# Replacements in a nanobody designed against a PqqD family protein

## The starting design

The starting design was a 115-residue nanobody directed at an HPr-rel-A system PqqD family protein from Betaproteobacteria.

Target: MWHLTADTLVYAPASEEAAVIYNTASGDTHLVNALAAQVISLLGSTAASTDILLDRIADQYPAPPDPELLQVLESTLADLHRLDLITETSA

Starting nanobody: QVQLQESGGGLVQAGGSLRLSCAASGSISSFHLVTWYRQAPGKQREWVATMYSSGRTYYASSVEGRFTLSRDNAKNTVYLQMNSLKPEDTAVYYCNLSSSIFDYWGQGTQVTVSS

All structures and binding outcomes were computed, and none came from experiment. Residues are numbered sequentially along each chain, not by an antibody scheme.

CDR2 lay against the target's acidic Asp66 and Glu68, while CDR1 met target Tyr61, Val72 and Ser75. CDR3 hydrogen-bonded to target Asn33 and Asp79 and set its Ile101 among target Val32, Ala36 and Leu80. In the framework, Arg45 and Trp105 met target Glu17, and Trp47 covered target Pro62 and Ala63.

## CDR3 and the neighboring loops

The first mutant combined T50Q, S100T and I101V. Thr50 had grazed target Tyr61 and Ala63, Ser100 had hydrogen-bonded to target Asn33, Ser75, Thr76 and Asp79, and Ile101 had occupied the hydrophobic patch. Per the model, affinity probably fell. Val101 no longer reached target Val32, Thr76 or Asp79, and Thr100 kept only some hydrogen bonds, suggesting a looser fit.

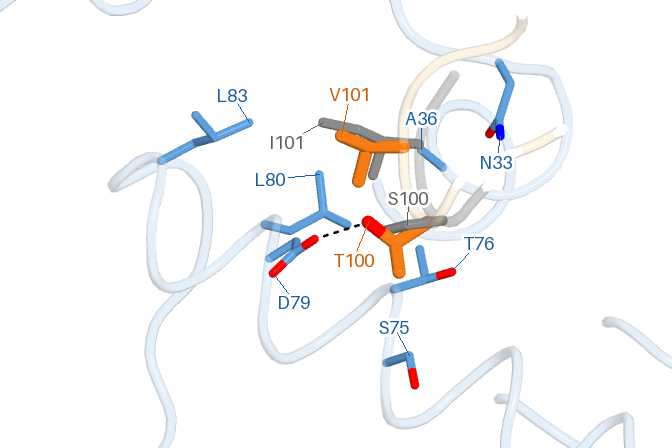
I101V and S100T near target Asn33, Asp79 and Leu80, with old side chains gray, new ones orange and target residues blue. The close-ups each come from a single predicted structure, whose polar contacts are dashed; the text goes by what most predictions agree on, which may be fewer bonds.

S53R and I101M replaced a serine bonded to target Glu68 and that same isoleucine. This mutant was predicted to bind better and became the running best. Arg53 only brushed target Glu68, while Met101 retained target Val32, Asp79, Leu80 and the backbone bond to Asn33. These contacts did not explain the gain.

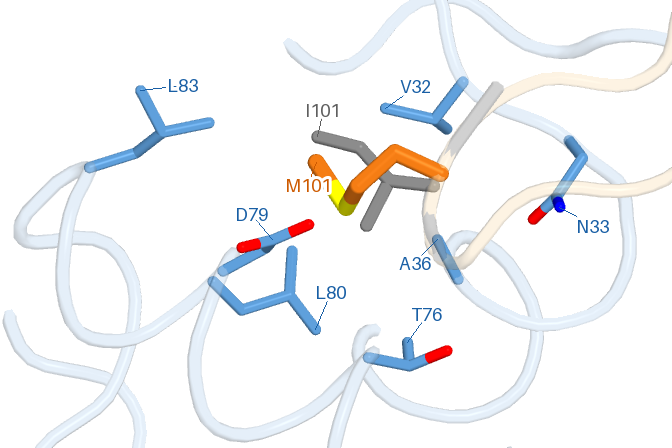
I101M beside target Val32, Asp79 and Leu80.

Y58Q, S100T and D103G altered residues hydrogen-bonded to target Asp66, Asp79 and Asn33, respectively. The computed verdict was a severely impaired binder. No reliable pose emerged, perhaps because several anchors were disturbed together.

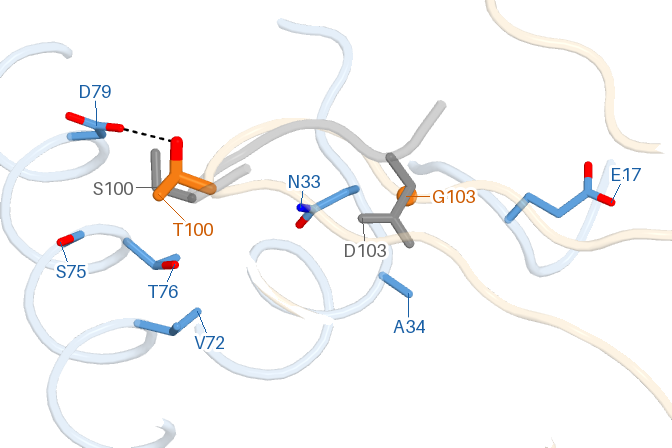
S100T and D103G near target Asn33, Thr76 and Asp79.

Y52H and M101N replaced a ring lying against target Asp66 and Glu68 and the methionine beside target Leu80. The model indicated that binding likely diminished greatly, and it could not place the nanobody confidently. Polar asparagine may have suited the hydrophobic patch poorly.

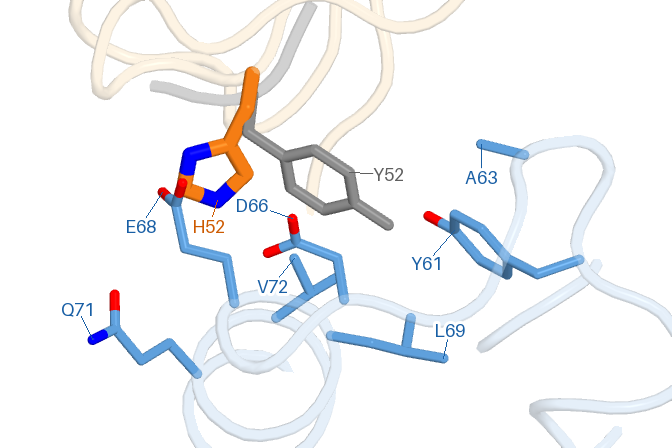
Y52H, overlaid on the earlier pose, near target Asp66, Glu68 and Leu69.

Y52R, S100R and M101T changed those two positions and the serine bonded to target Asp79. Modelled affinity dropped sharply, and the pose was uncertain. Nearby acidic target residues were apparently not enough to accommodate this arginine-rich combination.

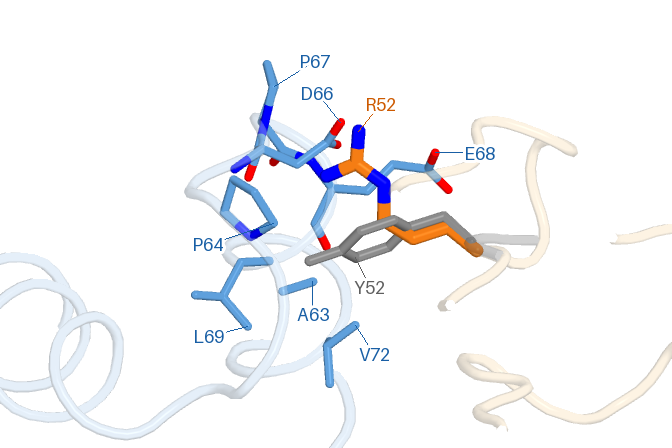
Y52R, overlaid on the earlier pose, near target Asp66 and Glu68.

L33Y and D103W replaced a leucine touching target Tyr61 and the aspartate bonded to target Asn33. The mutant was predicted to bind far worse. It had no dependable pose, and either larger ring may have crowded the interface.

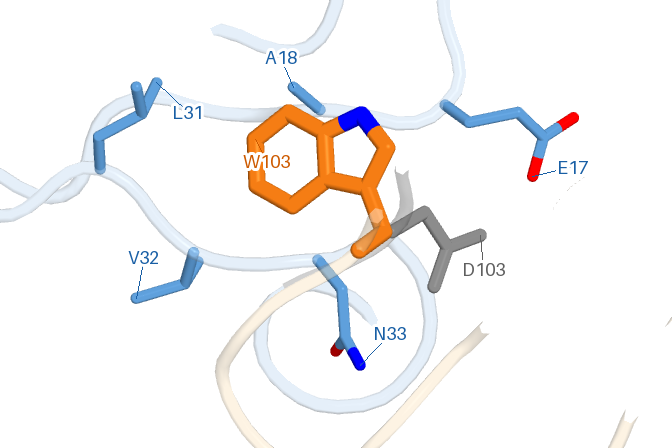
D103W near target Glu17, Leu31 and Asn33.

## The CDR2 aromatics and their surroundings

Y52S, Y58I and M101I removed both tyrosines contacting target Asp66 and restored isoleucine beside target Leu80. The prediction was a much poorer binder with no settled pose. Because the starting design had docked with Ile101, the lost rings were the likelier cause.

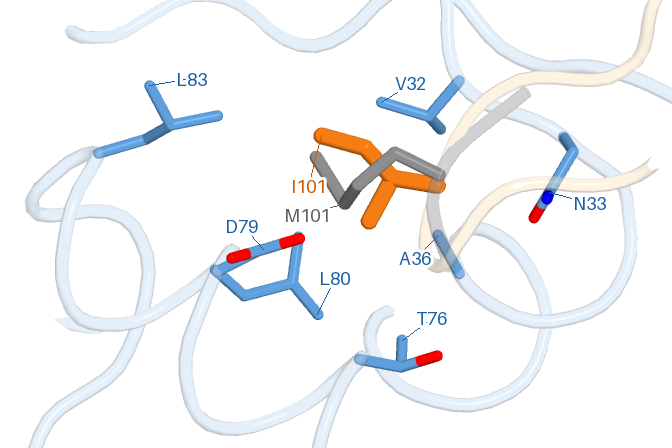
M101I among target Val32, Ala36 and Leu80.

Y52F, Y58A and F102L changed the same tyrosines and a CDR3 phenylalanine resting on target Leu31. According to the model, binding likely weakened greatly. The pose was unresolved, but alanine could hardly have reproduced Tyr58's packing against target Pro64.

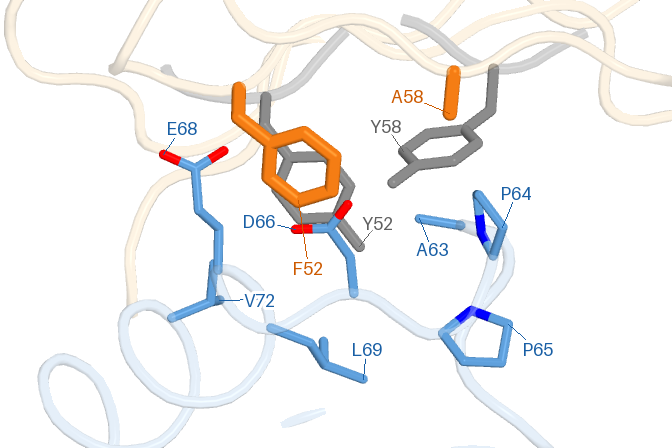
Y52F and Y58A near target Pro64, Asp66 and Glu68.

H32F, Y52W and F102M came next. His32 had touched target Val72 and bonded to Ser75, Tyr52 had met target Asp66 and Glu68, and Phe102 had met target Leu31. Predicted affinity rose, and this mutant became the running best. Phe32 lost the hydrogen bond but reached target Gln71, Trp52 added target Tyr61 and Leu69, and Met102 kept its predecessor's contact. Binder Arg53 also formed a salt bridge with target Glu68. Broader aromatic packing plausibly helped, although no replacement was tested alone.

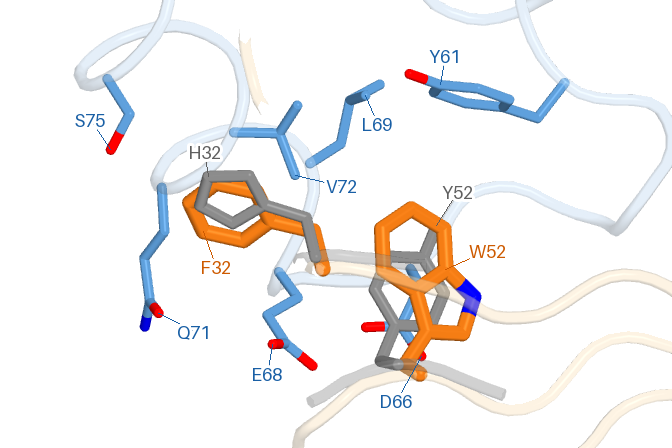
Y52W and H32F near target Tyr61, Leu69, Gln71 and Val72.

L33R and S54G replaced the leucine against target Tyr61 and a serine bonded to target Glu68. This mutant was expected to bind worse. Arg33 still met the tyrosine, but Gly54 kept only the backbone bond, so the missing hydroxyl may have mattered.

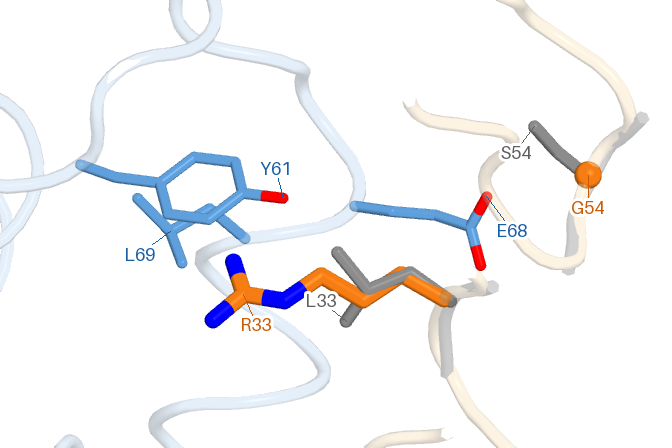
S54G and L33R near target Tyr61 and Glu68.

T50S and Y58N shortened two residues touching target Ala63, with Tyr58 also engaging target Pro64 and Asp66. The computed verdict was an impaired binder. Ser50 made no lasting contact and Asn58 lost target Asp66, which probably loosened the hold on this loop.

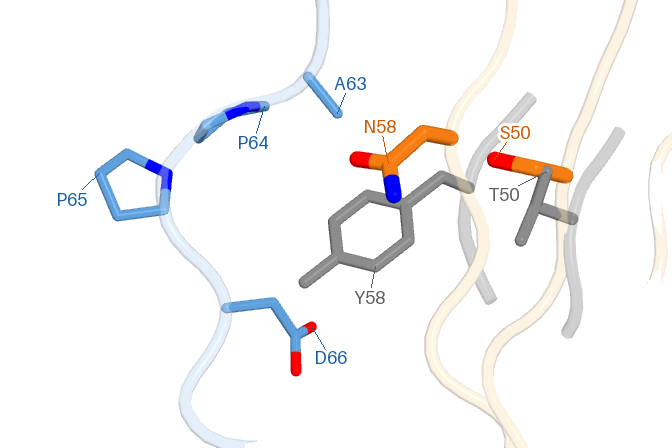
Y58N and T50S beside target Ala63, Pro64 and Asp66.

## Contacts with the target's loops

T35R, S99D and D103G changed a CDR1 threonine grazing target Pro62 and two CDR3 residues bonded to target Asn33. The model suggested greatly diminished binding. Asp99 kept its backbone bond, but Gly103 lost the aspartate's hydrogen bond. Arg35 approached target Glu17 and may have disrupted the salt bridge from binder Arg45, which disappeared.

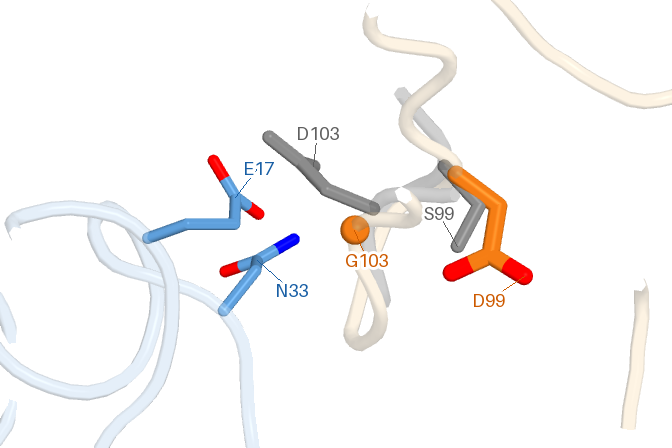
D103G and S99D near target Glu17 and Asn33.

T50V and S54N altered residues contacting target Ala63 and Glu68, respectively. Per the model, affinity probably decreased. Val50 only skimmed the alanine, and Asn54 moved its side-chain bond to target Asp66, an exchange that apparently did not cover the losses.

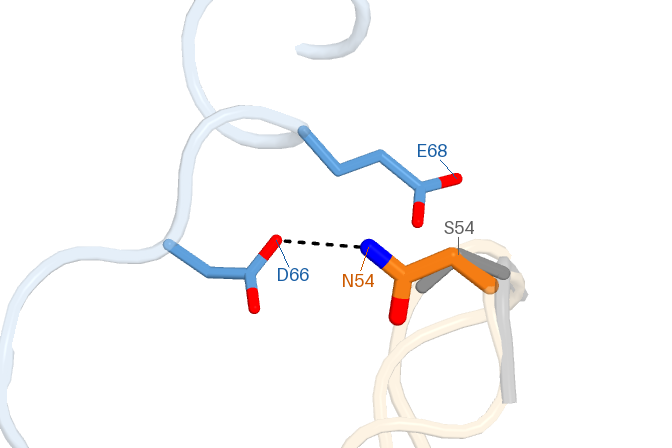
S54N beside target Asp66 and Glu68.

W52L and Y58N removed the two rings adjoining target Asp66. The mutant was predicted to bind much worse. Leu52 missed target Tyr61 and Leu69, while Asn58 bonded to target Asp66 without packing against the loop. That hydrogen bond seemed a poor substitute for aromatic surface.

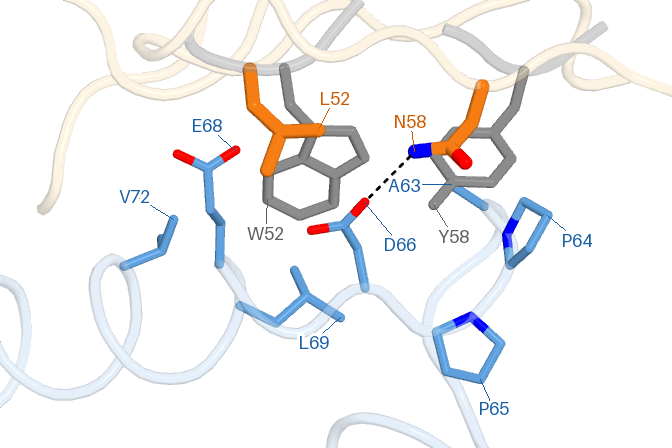
W52L and Y58N near target Pro64, Asp66 and Leu69.

## Along the target helix and the adjoining loop

W52S and M101I replaced the tryptophan spanning target Tyr61 and Leu69 and the methionine against target Asp79 and Leu80. The modelled result was a severely impaired binder that could not be placed reliably. As before, serine was probably too small for position 52, though both mutants carrying it also had Ile101.

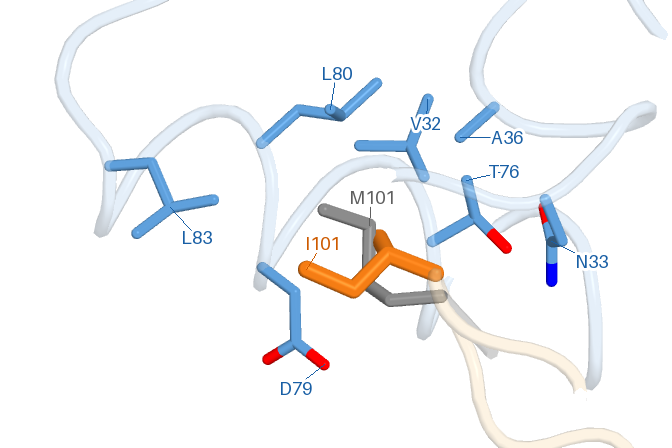
M101I near target Asn33, Asp79 and Leu80.

F32L and Y58L replaced one ring on target Gln71, Val72 and Ser75 and another on target Ala63, Pro64 and Asp66. The model indicated that binding likely declined. Leu32 lost target Gln71, and Leu58 touched only target Asp66, without a hydrogen bond. Hydrophobicity alone apparently could not match the rings' reach.

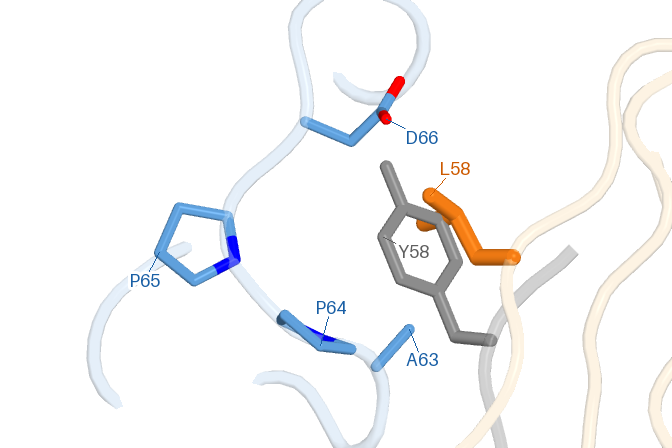
Y58L beside target Ala63, Pro64 and Asp66.

W52F, Y58R and M102F changed both CDR2 rings at target Asp66 and the methionine on target Leu31. Computed affinity fell steeply. Phe52 missed target Tyr61 and Leu69, Phe102 made only glancing contacts, and Arg58 exchanged loop packing for a salt bridge to target Asp66. Charge pairing seemingly did not offset the lost surface.

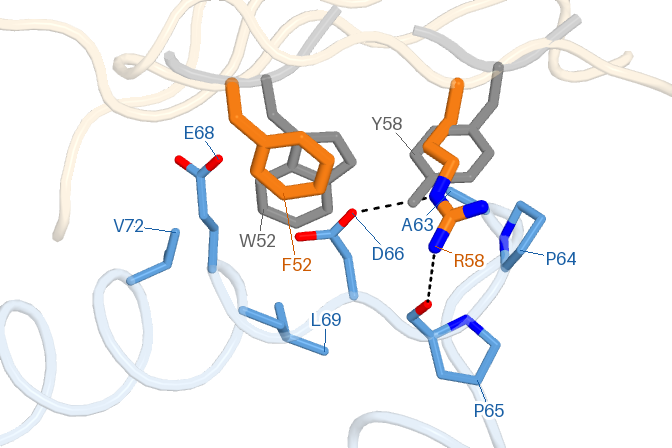
W52F and Y58R near target Pro64, Asp66 and Leu69.

T35V and S100L replaced the threonine near target Pro62 and the serine lying against target Ser75 and Thr76 and bonded to Asp79. This mutant was predicted to bind far worse and had no trustworthy pose. Leucine's bulk and lack of a hydroxyl may have been responsible.

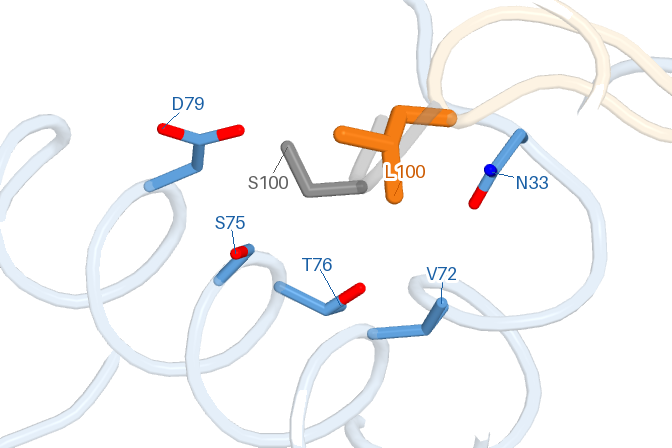
S100L beside target Ser75, Thr76 and Asp79.

## The interface as a whole

The best design overall carried H32F, Y52W, S53R, I101M and F102M. It was predicted to bind far better than the starting design, with a confidently modelled interface.

Final nanobody: QVQLQESGGGLVQAGGSLRLSCAASGSISSFFLVTWYRQAPGKQREWVATMWRSGRTYYASSVEGRFTLSRDNAKNTVYLQMNSLKPEDTAVYYCNLSSSMMDYWGQGTQVTVSS

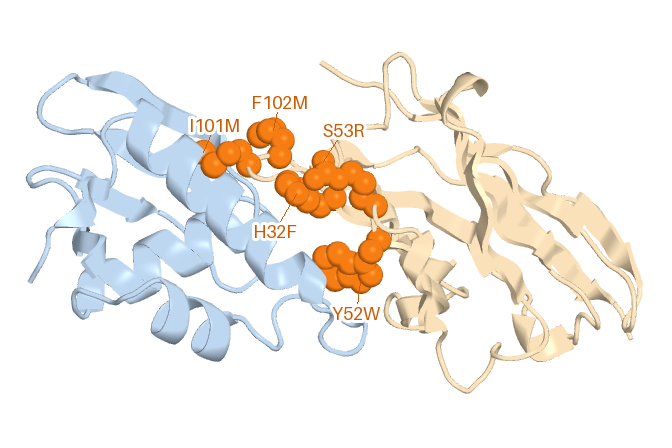
The final complex, with the target pale blue, the binder pale orange and side chains differing from the start as orange spheres.

The predictions favored broad aromatic side chains on the binder: Trp52 across target Tyr61, Asp66, Glu68 and Leu69, Tyr58 along the target loop around Pro64, and Phe32 on the helix around target Val72. Beside these, binder Arg53, Ser54 and Arg56 engaged target Glu68 and Asp66, while framework Arg45 paired with target Glu17. In CDR3, the favored arrangement was a small Ser100 bonded to target Asp79, a long hydrophobic Met101 against target Leu80, and Asp103 bonded to target Asn33.

The predictions disfavored mutants that shrank or removed the rings at binder positions 52 and 58, enlarged Ser100, put a short or polar residue at 101, or replaced Leu33, Thr50, Ser54 or Asp103. Because every mutant combined replacements, these preferences for individual positions remained inferences.